Reading the interface between a nanobody and a DUF4325 domain

The target, a DUF4325 domain-containing protein from Gammaproteobacteria: MIKTITIVNDFSQSPYGRNEDDVTPEEYKNTGKAFRETLLAPALRDKSNDKVIVVLTGYNRYGRSFLDEAFGGLIRKDGFTYQELLKRLEYKHDTVKSIVNLISERLVKAAKDLGQLPDEDI

The starting binder, a nanobody of 120 residues: QVQLQESGGGSVQAGGSLRLSCVASGSISNILFMDWYRQAPGKQRELVAGITTNDHTYYGDFVKGRFTISRDNAKNTVYLQMDSLKPEDTAVYYCAAIQGELNRGRTQYWGHGTQVTVSS

Co-folded model of the target and the binder:
Amino acid sequence: MIKTITIVNDFSQSPYGRNEDDVTPEEYKNTGKAFRETLLAPALRDKSNDKVIVVLTGYNRYGRSFLDEAFGGLIRKDGFTYQELLKRLEYKHDTVKSIVNLISERLVKAAKDLGQLPDEDI
Amino acid sequence: QVQLQESGGGSVQAGGSLRLSCVASGSISNILFMDWYRQAPGKQRELVAGITTNDHTYYGDFVKGRFTISRDNAKNTVYLQMDSLKPEDTAVYYCAAIQGELNRGRTQYWGHGTQVTVSS
């Protein structure tokens, strides 16, 4: 099965912030932690989903901290491996490629920090 | 379509306790957040507490540990335990559900509200 998550449709029209420490309580529902824990990580834990596609199209101003928590947190906090995510996670933005590049960078950083990616083997 | 029904409101003396309940029914798949809001006369609606599908909780700053949100997934019910109540807590309390599917972002549903009155 392929699971598609469109952030602006399925989560928030105003994604913002890392976690509860960055925002007011009402704003928590827009954070990278909220997105990862309520939608993204559960979709990846469901083994019936061969692919999870995150569509970031519809919003252009994602912050680094949001993306780092939402995606890098999969490795740092939820126990996913970089190799599993390469096989099962896709992310796209139809117009702003720098968002996609930043997500890739945050995943690689998290993988290196946890010893899943040695520099020579990439 | 989500229907929300609150219960447990009423009158209590300052320092007392109440427990509010909110039962969700209808098309309740993909509810991401269940919240309690309150509105006192002449004031804007404000967040009291919320809980995610992953049981992460968040509280308005004025709560200061006096209220506890919890849920029972088997009953599709969210609870707000309110302790150490003050007259300033007098308001209509509303349950809200935020569903993360369809129609260009989150759909928010509201209950009809339940009155909480705290007397001196």

Residues are numbered sequentially along each chain, without an antibody numbering scheme. The site is largely helical, running from the target's Pro25 to Leu39, with a second patch around its Phe11. All three binder loops (CDR1, CDR2 and CDR3) take part, as do framework residues Tyr37 and Leu47. The target's Lys29 lies among several binder side chains and forms a salt bridge with Asp35 of CDR1.

Nothing here is measured in a laboratory: the structures are predictions, and every effect is judged from the modelled interface. Each design makes changes to the incumbent, the best binder so far, and is compared with it. All changes are in the binder.

The first design combines Tyr58Arg in CDR2 with Gly105Phe in CDR3, and its predicted affinity is much lower. Tyr58 lies against the target's Tyr28 and Lys29. Arginine keeps both neighbors and adds a hydrogen bond to the backbone of the target's Pro25, but brings positive charge close to Lys29. Repulsion is a plausible cost, though Phe105, still at the fringe, may contribute.

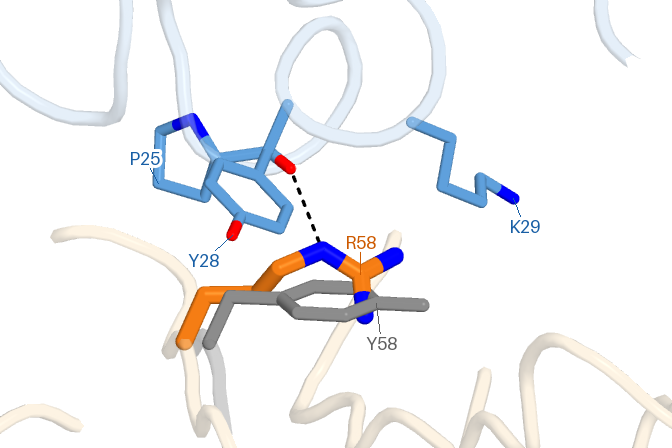
Tyr58Arg beside the target's Pro25, Tyr28 and Lys29, with the old side chain gray, the new one orange and target residues blue. In every panel, a dashed line is a polar contact in that particular model; the text goes by what most predictions agree on, which may be fewer bonds.

His56Leu in CDR2 with Arg106Asn in CDR3 is strongly disfavored by the calculation. His56 originally rests on the target's Tyr28, while Arg106 hydrogen-bonds to the backbone of the target's Phe11. The variant cannot be placed reliably, so its contacts are unknown. Asparagine may be too short to stand in for arginine, but either change could be responsible.

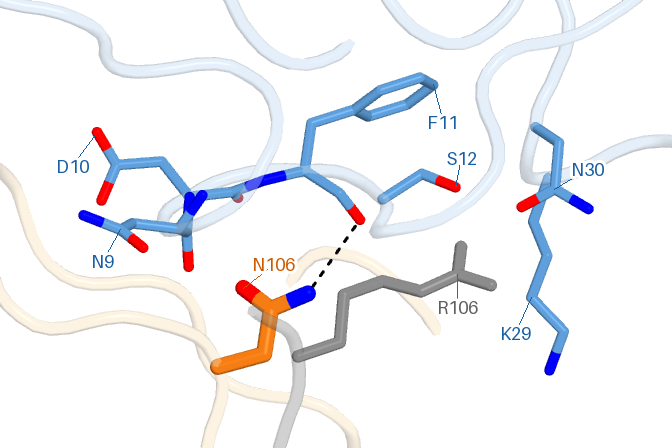
Arg106Asn near the target's Asn9 through Ser12, Lys29 and Asn30.

Phe33Tyr in CDR1, together with Glu101Lys in CDR3, gives a much poorer predicted binder. Phe33 sits against the target's Lys29 and Ala34. Tyrosine keeps Lys29 but trades Ala34 for Thr38, and the binder's Asp35 fits less closely against the lysine. The added hydroxyl may not suit this spot, although the charge reversal at peripheral position 101 could also matter.

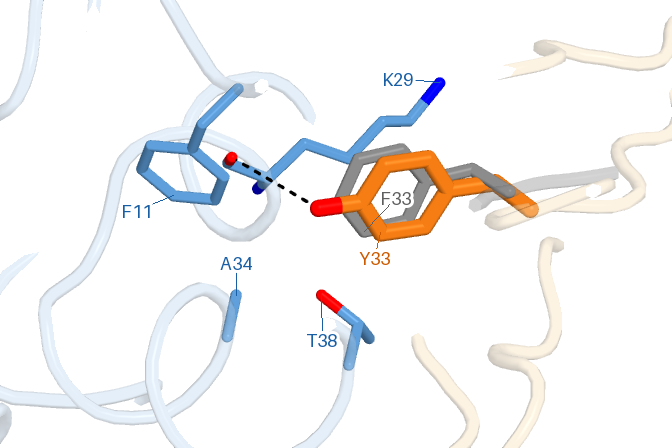
Phe33Tyr among the target's Phe11, Lys29, Ala34 and Thr38.

Leu32Phe, alone in CDR1, comes out behind in the prediction. Leucine covers the target's Thr38 and Leu39, whereas phenylalanine here reaches only Leu39. Both are hydrophobic, so shape is the likely issue: a rigid ring may fit this helix surface less well than a branched chain.

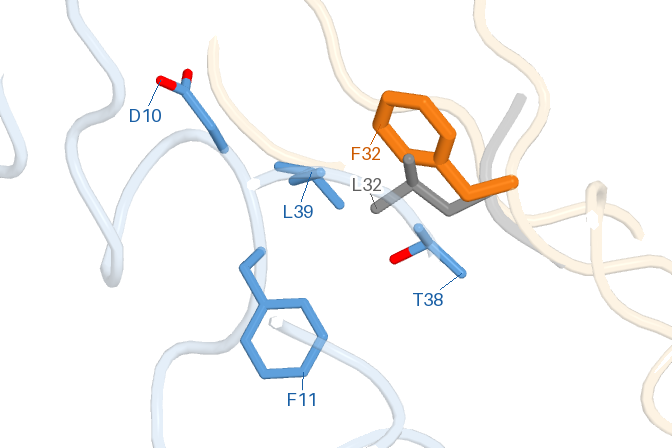
Leu32Phe with the target's Asp10, Phe11, Thr38 and Leu39.

Two CDR2 changes, Asn54Tyr and Tyr59Val, score below the incumbent. Asn54 touches the target's Glu37, and tyrosine extends that contact to Thr38 and Pro42. Position 59 only grazes the target's Pro25 with either residue. The contacts do not explain the decline; touching more of the target is no guarantee of a gain.

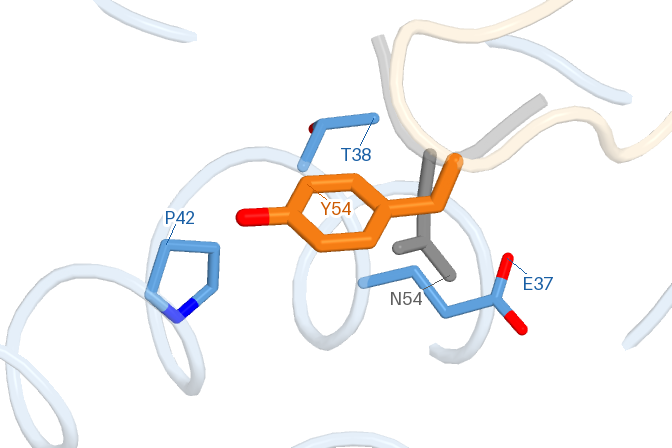
Asn54Tyr beside the target's Glu37, Thr38 and Pro42.

With Thr53Ser in CDR2 and Gln108Glu in CDR3, predicted affinity is higher. Position 53 just brushes the target's Thr38 before and after, and position 108 has no lasting contact. The binder's Tyr37 even loses its hydrogen bond to the target's Glu26. The cause is not evident from the contacts, and neither change can be credited alone. Both are carried forward in the new incumbent.

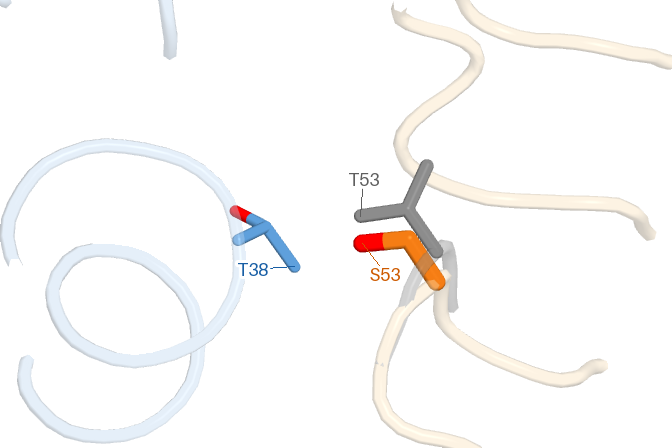
Thr53Ser near the target's Thr38.

His56Ile is a far poorer predicted binder. In the incumbent, the CDR2 histidine lies against the target's Glu20 and Tyr28. Isoleucine leaves both for the target's Glu37, and the binder's Ile98 loses touch with Lys29. A flat, polar ring probably suits this acidic and aromatic pair better than a branched hydrocarbon does.

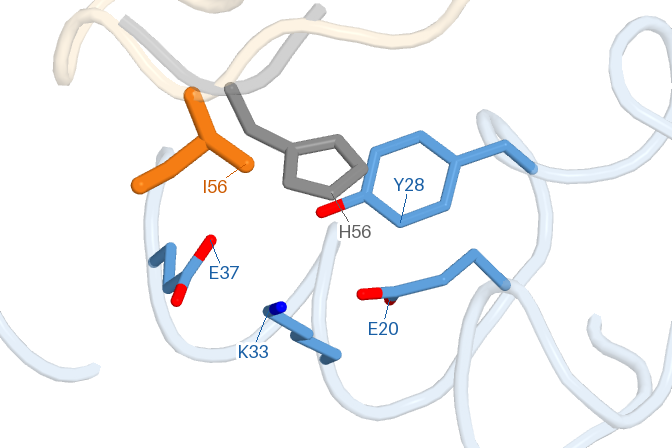
His56Ile with the target's Glu20, Tyr28, Lys33 and Glu37.

Leu32Phe returns alongside Tyr58Phe, and the pair falls far behind in the prediction. Both positions keep their partners: the target's Thr38 and Leu39 for 32, and its Tyr28 and Lys29 for 58. Elsewhere, the binder's Phe33, Ile98 and Leu102 each lose a contact, suggesting a shifted fit. Since Leu32Phe is already disfavored alone, the cost of removing the Tyr58 hydroxyl remains uncertain.

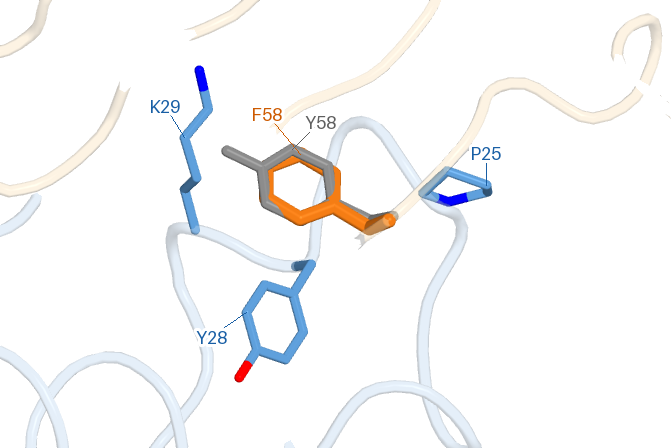
Tyr58Phe beside the target's Pro25, Tyr28 and Lys29.

His56Lys is disfavored by the calculation. Lysine keeps histidine's contact with the target's Tyr28 and forms a salt bridge with its Glu20, but also approaches the target's Lys33. Repulsion there may offset the new ion pair. Histidine, usually uncharged, seems to serve this mixed neighborhood better than either lysine or isoleucine.

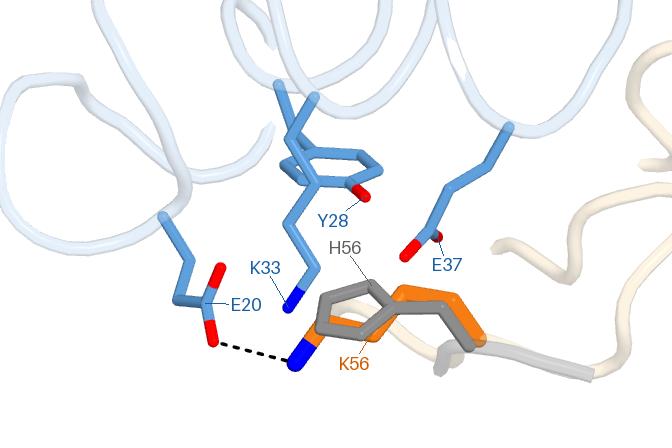
His56Lys among the target's Glu20, Tyr28, Lys33 and Glu37.

Asn54Ala in CDR2 with Leu102Ile in CDR3 scores above the incumbent. Alanine preserves the contact with the target's Glu37, so a small side chain appears sufficient there. At 102, leucine touches the target's Lys3 and Ile5, and isoleucine retains only Lys3. No added contact accounts for the gain, and the credit cannot be divided. This design becomes the incumbent.

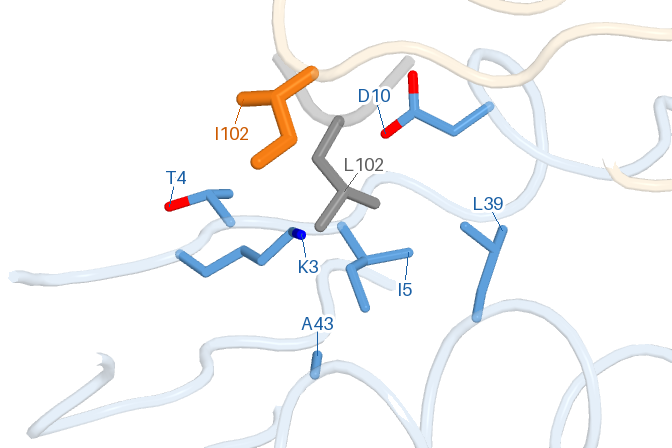
Leu102Ile near the target's Lys3, Thr4, Ile5, Asp10, Leu39 and Ala43.

Ile102Val and Gly105Asn, both in CDR3, leave predicted affinity about level. The shorter valine lets go of the target's Lys3, and position 105 stays marginal. The binder's Glu101 gains a salt bridge with Lys3 but also nears the like charge of the target's Asp10. Gains and losses may cancel, and the incumbent stays.

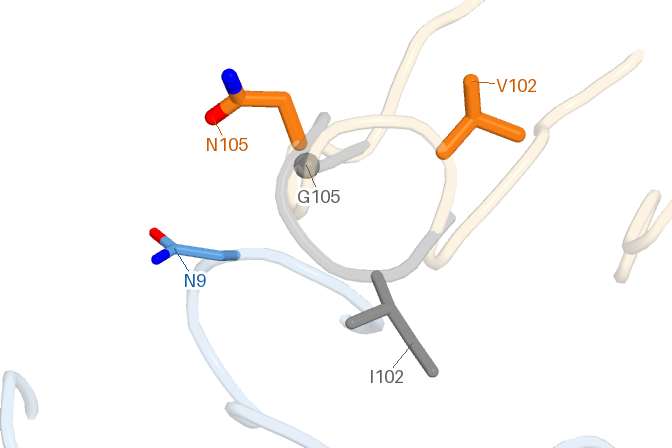
Ile102Val and Gly105Asn near the target's Asn9, with the old binder laid onto the new pose.

Gly100Ser, in CDR3, is favored by the calculation. Glycine hardly reaches the target's Asp10 and Leu39, while serine makes a hydrogen bond to the Asp10 backbone. That bond is the likely source of the gain, which comes even though the binder's Ile102 loses contact with the target's Lys3. Ser100 joins the incumbent.

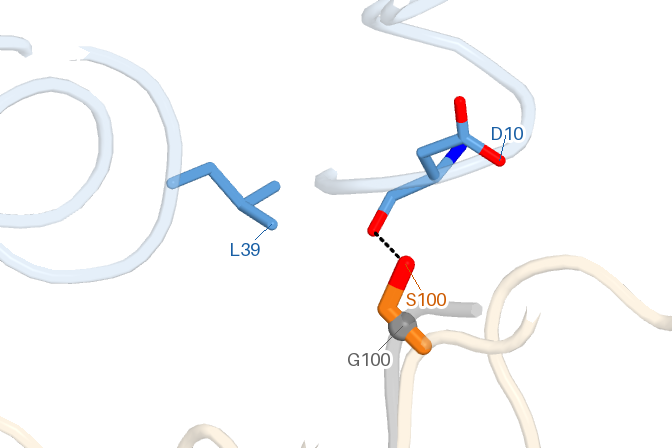
Gly100Ser beside the target's Asp10 and Leu39.

Predicted affinity is lower for Thr52Ser in CDR2 combined with Ser100Tyr. Thr52 lies against the target's Tyr28 and Thr38; without its methyl group, only a faint touch on Thr38 remains. Tyr100 spreads over the target's Lys3, Asp10 and Leu39 but gives up serine's hydrogen bond. Either loss could explain the outcome.

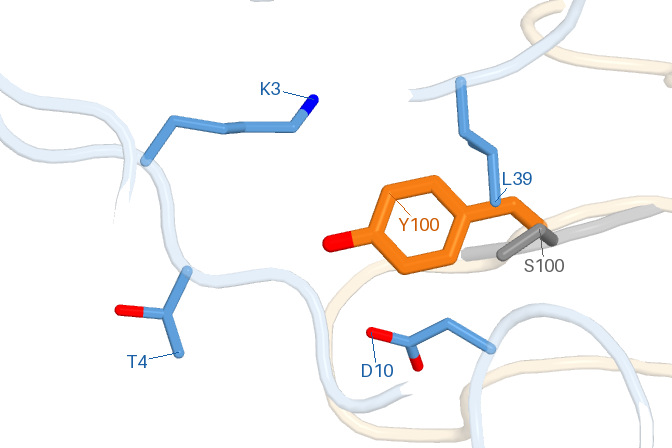
Ser100Tyr with the target's Lys3, Thr4, Asp10 and Leu39.

Asp35Ser in CDR1 with Tyr59Trp in CDR2 scores far below the incumbent. Serine cannot replace aspartate's salt bridge with the target's Lys29. The binder's Tyr58 also loses that lysine, and its Arg106 now lies near it, positive against positive. As position 59 remains peripheral, the missing acid is the likelier cause, though it is not tested alone.

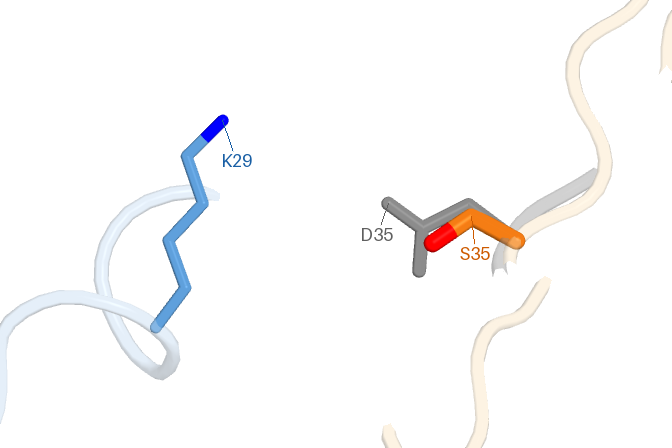
Asp35Ser next to the target's Lys29.

Asn103Glu makes essentially no difference to the prediction. Neither side chain at this CDR3 position keeps a contact with the target, so the added charge presumably faces solvent. The change is not carried forward.

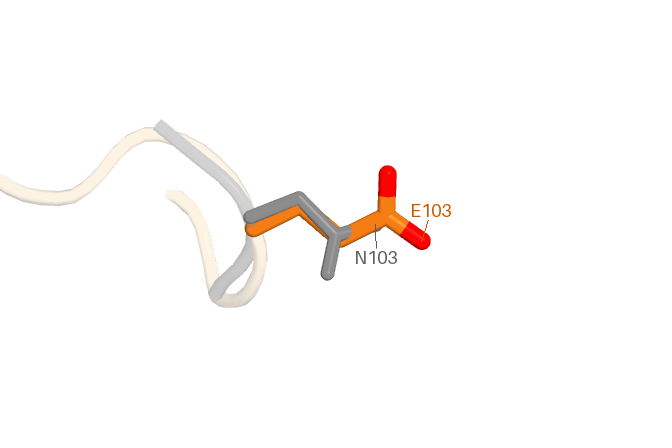
Asn103Glu, with no target residue close enough to be drawn.

Phe33Leu with Arg106Asp comes out far behind in the prediction. In the incumbent, Phe33 nestles among the target's Phe11, Lys29, Ala34 and Thr38, and Arg106 hydrogen-bonds to the backbone of its Asn9 and Phe11. The variant yields no dependable binding geometry. Shrinking the ring and reversing the charge may each disturb an anchor, but their effects cannot be separated.

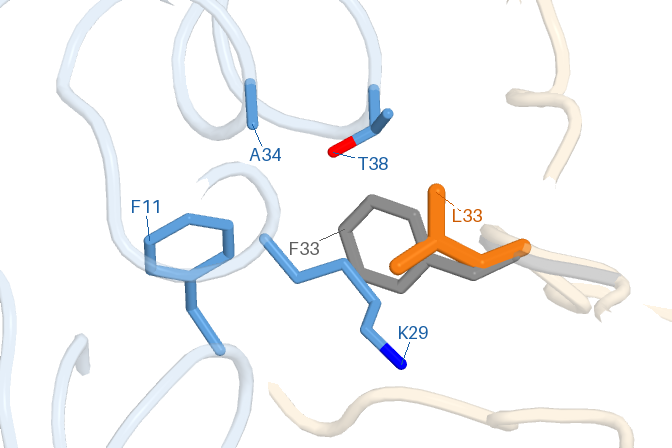
Phe33Leu laid onto the earlier design's pose, with the target's Phe11, Lys29, Ala34 and Thr38.

For Leu32Arg paired with Phe33Leu, predicted affinity is much lower. Arg32 keeps leucine's contacts with the target's Thr38 and Leu39 and adds a hydrogen bond to its Phe11 backbone. Leu33, however, scarcely reaches the target's Lys29, and the binder's Asp35, Tyr58 and Ile98 all lose their hold on it. This suggests that the Phe33 ring helps organize the cluster around the lysine, although Arg32 may share the blame.

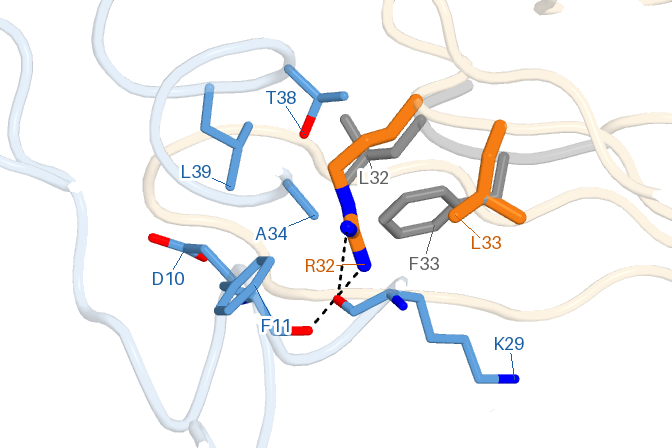
Leu32Arg and Phe33Leu with the target's Asp10, Phe11, Lys29, Ala34, Thr38 and Leu39.

Thr52Arg and Tyr59Glu, both in CDR2, make a much poorer predicted binder. Arginine keeps threonine's contact with the target's Tyr28 but loses Thr38, and Glu59 gives up tyrosine's slight touch on the target's Pro25. The binder's Tyr58 slides from Tyr28 and Lys29 to Pro25, and Ala54 leaves Glu37. The long arginine may displace the loop, though the new acid could play a part.

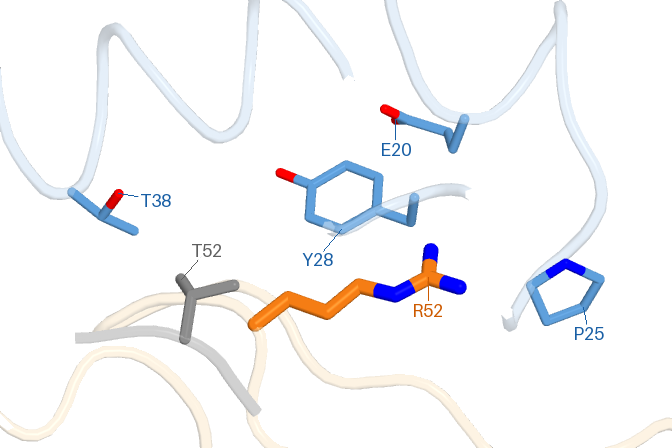
Thr52Arg among the target's Glu20, Pro25, Tyr28 and Thr38.

The best design overall carries Thr53Ser, Asn54Ala, Gly100Ser, Leu102Ile and Gln108Glu. It is a far better predicted binder than the start, and its interface is modelled with confidence.

Its sequence is: QVQLQESGGGSVQAGGSLRLSCVASGSISNILFMDWYRQAPGKQRELVAGITSADHTYYGDFVKGRFTISRDNAKNTVYLQMDSLKPEDTAVYYCAAIQSEINRGRTEYWGHGTQVTVSS

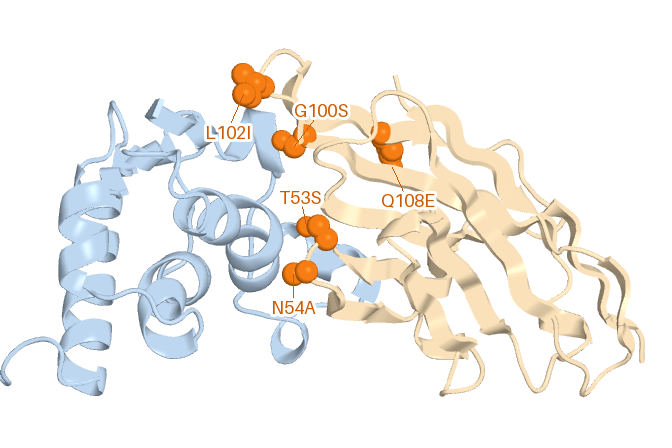
The final complex, with the target pale blue, the binder pale orange and side chains that differ from the start as orange spheres.

The predictions favor a binder built around the target's Lys29. Asp35 supplies the opposite charge, Tyr37 a hydrogen bond, and Phe33, Tyr58 and Ile98 a largely nonpolar surround. Nearby, they favor branched Leu32 over the target's Thr38 and Leu39, compact Thr52 between its Tyr28 and Thr38, and the polar ring of His56 against its Glu20 and Tyr28. Framework Leu47 covers the target's Pro25 and Glu26, and a small residue at 54 suffices beside its Glu37.

In CDR3, the predictions favor hydrogen bonds to the target's backbone from Asn9 to Phe11, supplied by a small hydroxyl side chain at 100 and arginine at 106. Position 103 tolerates glutamate. The evidence is most direct at positions 32, 56 and 100, where single changes are compared; the other preferences rest on paired changes or contacts alone. What the calculation suggests avoiding is positive charge near the target's Lys29 or Lys33, loss of the acid at 35, replacement of the rings at 33, 56 and 58, and bulk that gains outer contacts at the expense of central ones.